# Side-chain edits in a minibinder against a DUF218 domain-containing protein

The target was a DUF218 domain-containing protein from Saccharomycetales.

Target sequence: MTTLILLPCHSVFVAAATSDPCQIQLEPQSDGPGCNQCDWILAPFQYEANDHLSFVEHIHKAFELLNADSDARLVISGGFTKDGVSISESDSYLQVGRLRGLITEQNKDRIYLDEYARDSYENLLLSIALFRKHTGKFPQRTQIVGFEFKRYRFLELHAKVLKLEHVEYFGIGPNYPDAATLQIPEHEWQTRRKCYFDDLHFSEKKFATDLFEQDWFGCIGSKLYQKKVSRDPLKRGNGKKFYSQDTEPILNAFLSFEQLTFPEAKALYDSLGPFPW

Starting binder sequence: MKEILSSDNRYKYELDIDGFEVYLKIYPNPDGTISIELFIFNPKTNKLYEFDFGPYDLKSFTFEDIESALEEVLNEEALKEVKKIIDEFLEEDR

All structures and effects described here came from computation, and none was measured experimentally.

## The patch around target Lys223 and Gln226

The binder edits Asp8His + Glu21Gln + Phe41Lys + Leu48His were predicted to destabilize the complex greatly relative to the starting design. Binder Phe41 and Leu48 had both rested against target Lys223, and the edited binder could not be placed reliably. A new lysine beside Lys223 may have been repelled, but no edit was isolated.

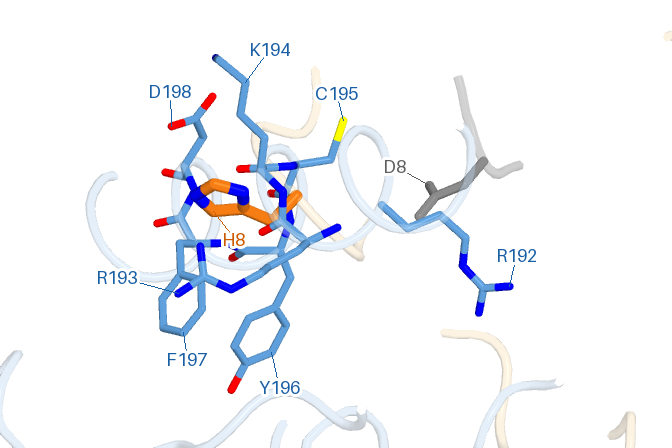
Asp8His near target Arg192 to Asp198, with the variant laid onto the earlier pose, the old side chain gray, the new one orange and target residues blue. These views use one predicted model apiece and draw its polar contacts as dashes; the description keeps to bonds found in a majority of the models.

Leu48Phe alone scored far below the starting design. The leucine had lain against target Lys223, Gln226 and Lys227, with a backbone hydrogen bond to Gln226. The phenylalanine design gave no dependable binding mode, so there were no new contacts to explain the drop.

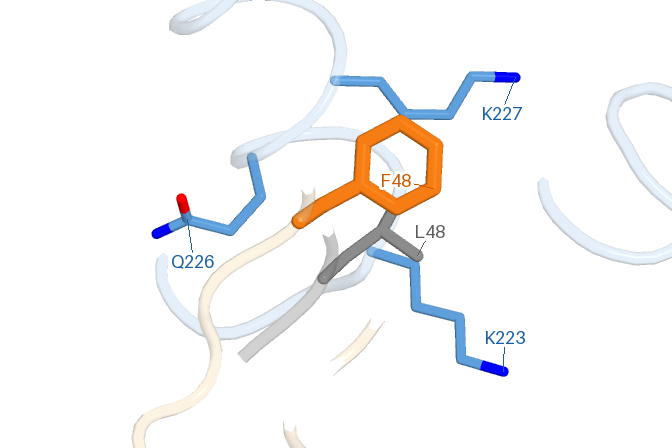
Leu48Phe beside target Lys223, Gln226 and Lys227.

Leu48Tyr was predicted to stabilize the complex and became the running best. Tyrosine kept the leucine's partners and its backbone hydrogen bond. Given the phenylalanine result, an aromatic ring alone was not enough. The hydroxyl may suit this polar patch, although no specific bond accounted for the difference.

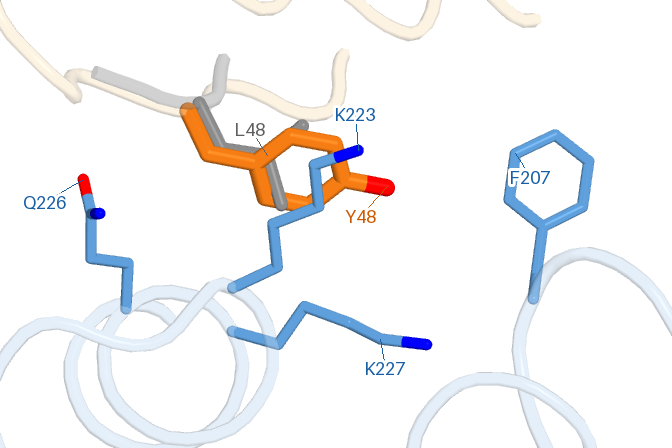
Leu48Tyr with target Phe207, Lys223, Gln226 and Lys227.

## The sheet facing target Pro44 and Asp199

Lys12Ala + Tyr27Phe scored above the running best, and both edits were kept. Alanine gave up a salt bridge to target Asp199, while Phe27 retained the tyrosine's contacts with target Pro44 and Phe45. Binder Leu5 now reached target Asp199, and binder Glu37 met target Phe45 and hydrogen-bonded to its backbone. The salt bridge was therefore dispensable here, and the gain may reflect a closer fit of the sheet.

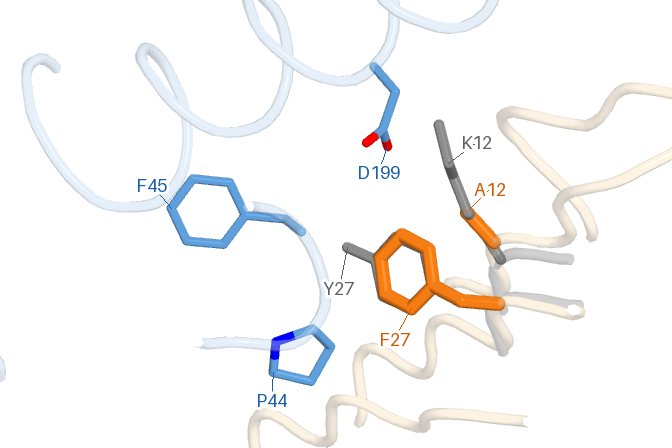
Tyr27Phe and Lys12Ala with target Pro44, Phe45 and Asp199.

Ile36Val scored about level with the running best and was not kept. Isoleucine had only grazed target Pro44, and the shorter valine made no lasting contact, suggesting that this side chain contributed little directly to the interface.

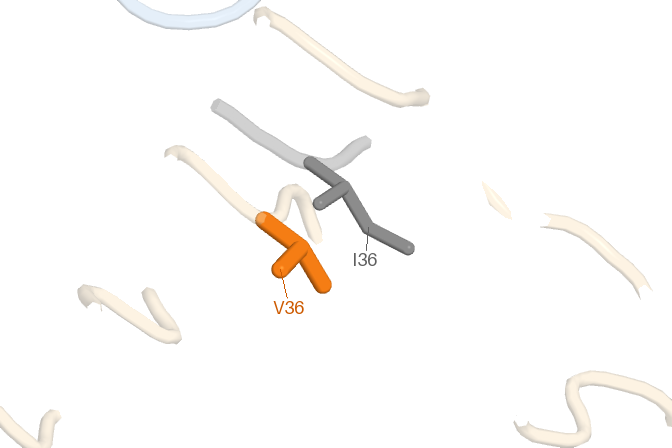
Ile36Val, with no target residue close enough to be drawn.

Leu5Asn + Ser6Ala + Tyr23Trp + Pro30Arg left predicted stability essentially unchanged and was set aside. Asn5 kept only a faint contact with target Asp199, Trp23 held target Phe207 but lost Phe202, and Arg30 met target Leu182 in place of Leu26. These shifts may have been minor or may have offset one another.

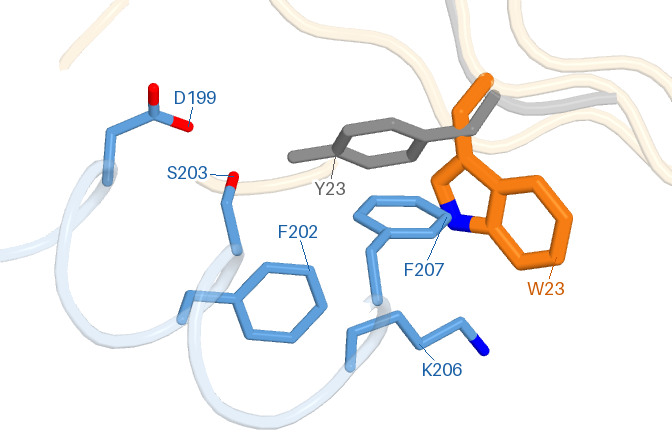
Tyr23Trp among target Asp199, Phe202, Ser203, Lys206 and Phe207.

## Strands 4 and 5 of the binder

Glu21Ala + Phe41Ile + Tyr48Phe + Asp52Glu scored far below the running best. Binder Phe41 and Tyr48 had covered target Lys223, and binder Asp52 had touched target Pro44, but the new complex could not be modelled with confidence. This echoed the earlier result with Phe48, although the other edits may also have contributed.

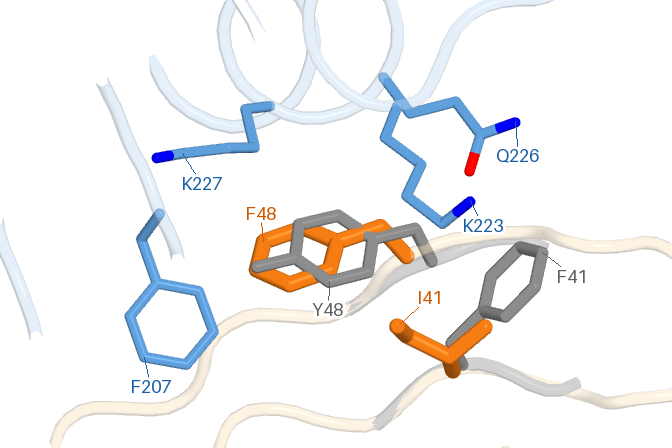
Tyr48Phe and Phe41Ile near target Phe207, Lys223, Gln226 and Lys227.

Asp31His + Ile36Glu + Glu37Trp + Asn46Leu was predicted to destabilize the complex strongly. Trp37 reached target Phe45 and Phe207 but lacked the glutamate's hydrogen bond to the Phe45 backbone. Leu46 lost the asparagine's hydrogen bonds to target Gly221 and Gln226, and binder Glu50 lost its salt bridge to target Lys227. Added hydrophobic bulk apparently did not compensate for these polar links.

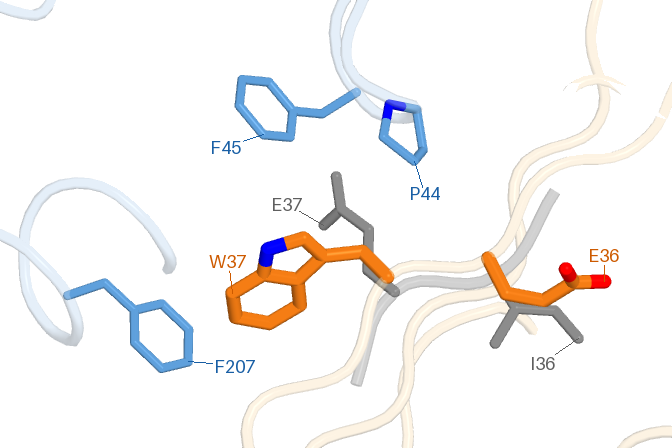
Glu37Trp and Ile36Glu with target Pro44, Phe45 and Phe207.

## Strands 1 and 2 along the target helix

Arg10Lys + Glu14Asp fell far below the running best. Arg10 had formed a salt bridge with target Glu48 and leaned on Tyr196 and Asp199, whereas Lys10 found no steady partner. Asp14 preserved the salt bridge to target Lys206. Position 10 was thus the likelier cause: lysine keeps the charge but lacks the reach and the flat, hydrogen-bonding guanidinium group of arginine.

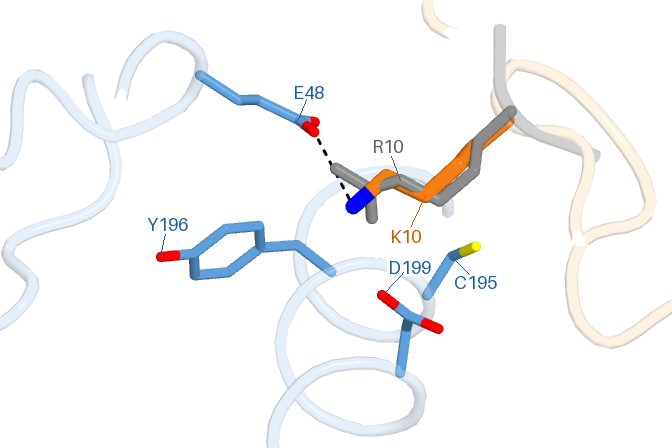
Arg10Lys with target Glu48, Cys195, Tyr196 and Asp199.

Ile4Lys + Leu5Phe + Asp31Asn + Pro55Gly was predicted to stabilize the complex, and the whole set was carried forward. Where Leu5 had touched only target Asp199, Phe5 spread across Cys195, Asp198, Asp199 and Phe202. Lys4 stayed against target Phe202, and binder Ser7 and Asp8 engaged target Arg192, the aspartate through a salt bridge. Asn31 and Gly55 made no lasting contact. Broader coverage of the helix by the ring is a plausible reason for the gain, though it was not tested alone.

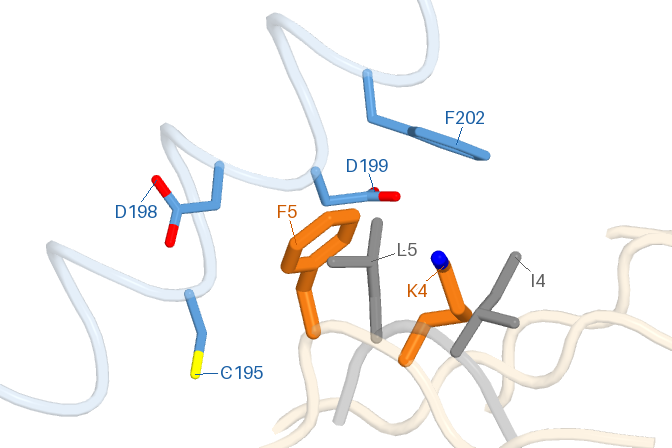
Leu5Phe and Ile4Lys with target Cys195, Asp198, Asp199 and Phe202.

## The patch around target Ile24 and Leu26

Pro28Leu + Asn29Phe scored above the running best and replaced it. Asn29 had merely brushed target Ile24, while Phe29 settled against Ile24, Leu26 and Tyr47, a largely nonpolar surface suited to an aromatic ring. Position 28 had no steady target contact before or after, which pointed to Phe29 without excluding an effect of removing the proline.

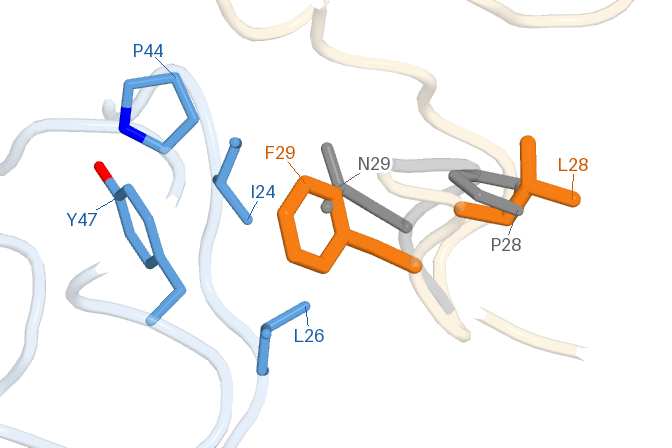
Asn29Phe and Pro28Leu near target Ile24, Leu26, Pro44 and Tyr47.

## The sheet facing target Ser203, Lys206 and Phe207

Lys25Arg + Ile86Val made no appreciable difference to predicted stability and was not adopted. Arginine reproduced the lysine's salt bridge to target Asp199 and hydrogen bond to Ser203, so either basic residue seemed to serve. Position 86, in a binder helix, made no steady target contact in either form.

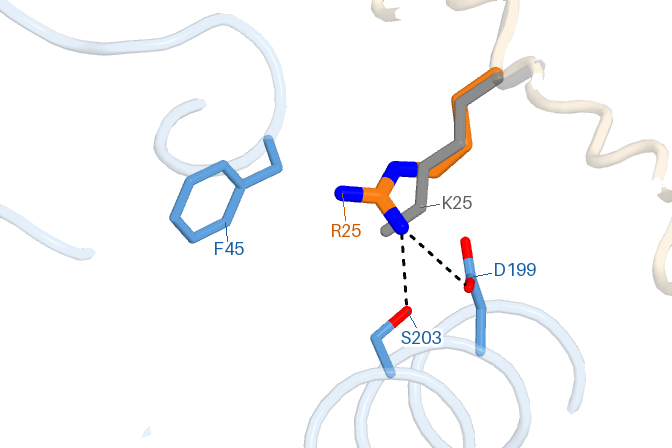
Lys25Arg with target Phe45, Asp199 and Ser203.

Glu14Ala + Glu21Ser was predicted to destabilize the complex severely. Ala14 lost the salt bridge to target Lys206, and Ser21 lost a marginal contact with target Lys223. Further away, binder Asp8 no longer paired with target Arg192. Removing negative charge opposite these lysines probably mattered, but the two edits were not separated.

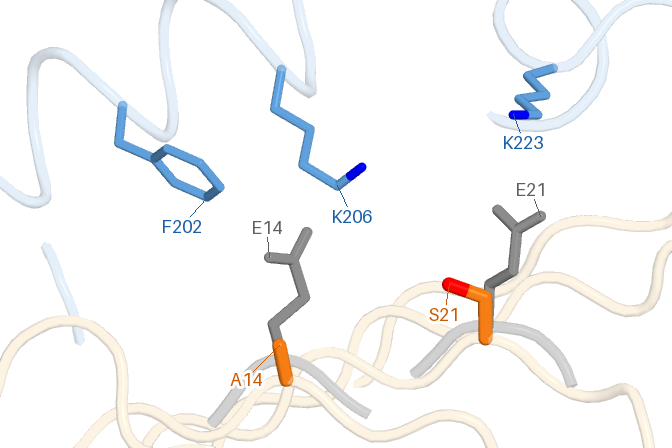
Glu14Ala and Glu21Ser with target Phe202, Lys206 and Lys223.

Lys25Arg + Phe41Tyr scored on a par with the running best, which was retained. Arg25 again held target Asp199 and Ser203, and Tyr41 lay against target Lys223 as phenylalanine had. A hydroxyl seemed to matter far less here than at position 48.

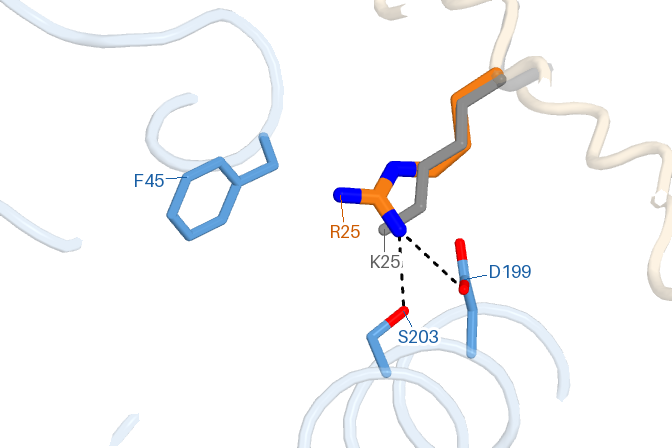
Lys25Arg beside target Phe45, Asp199 and Ser203.

Asp8Phe + Phe39Met + Phe41Met + Lys47Phe scored far below the running best. Phe8 touched target Arg192 without the former salt bridge, and neighbouring binder Asn9 lost its hydrogen bond to target Glu48. The methionines maintained contact with target Phe207 and Lys223, and Phe47 stayed peripheral. New contacts also appeared, including a salt bridge from binder Glu21 to target Lys206. The loss of polar links in the loop or of aromatic rings in the sheet may have outweighed them.

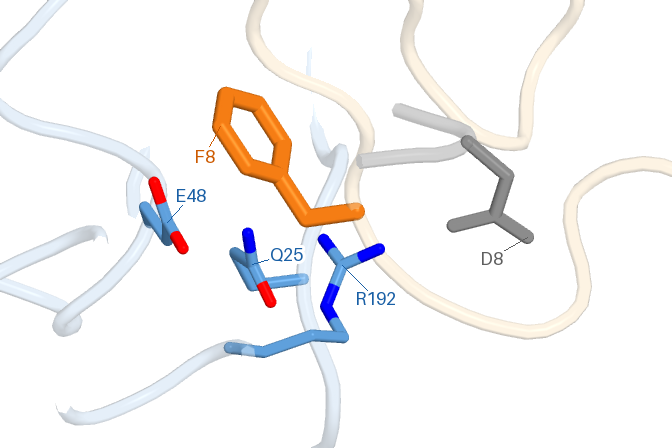
Asp8Phe near target Gln25, Glu48 and Arg192, with the old binder laid onto the new pose.

## The whole interface

The best design combined Ile4Lys + Leu5Phe + Lys12Ala + Tyr27Phe + Pro28Leu + Asn29Phe + Asp31Asn + Leu48Tyr + Pro55Gly. It scored far above the starting design, and its interface was predicted with confidence.

Final binder sequence: MKEKFSSDNRYAYELDIDGFEVYLKIFLFPNGTISIELFIFNPKTNKYYEFDFGGYDLKSFTFEDIESALEEVLNEEALKEVKKIIDEFLEEDR

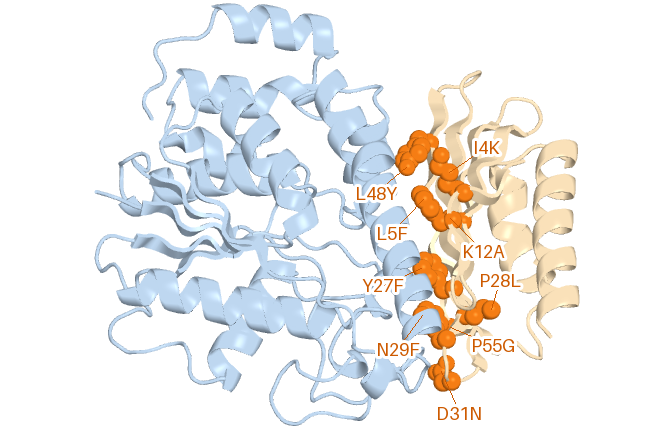
The final complex, with the target pale blue, the binder pale orange and side chains that differ from the start as orange spheres.

The predictions favored a binder sheet that laid aromatic side chains across the target: Phe5 on the helix at Asp199 and Phe202, Phe27 on Pro44 and Phe45, Phe29 on Ile24, Leu26 and Tyr47, Tyr23 and Phe39 on Phe207, and phenylalanine or tyrosine at position 41 on Lys223. Tyrosine at binder position 48, beside target Lys223 and Gln226, was the only gain traced to a single edit.

Around these rings, the favored designs matched the target's polar groups. They placed Arg10 opposite target Glu48, lysine or arginine at position 25 opposite target Asp199, and acidic residues at positions 8 and 14 opposite target Arg192 and Lys206. Binder Glu37 and Asn46 hydrogen-bonded to the target backbone.

The predictions argued most directly against phenylalanine at position 48. On the less direct evidence of combined edits, they also disfavored lysine at position 10, nonaromatic residues at position 41, and nonpolar replacements at positions 8, 14, 37 and 46.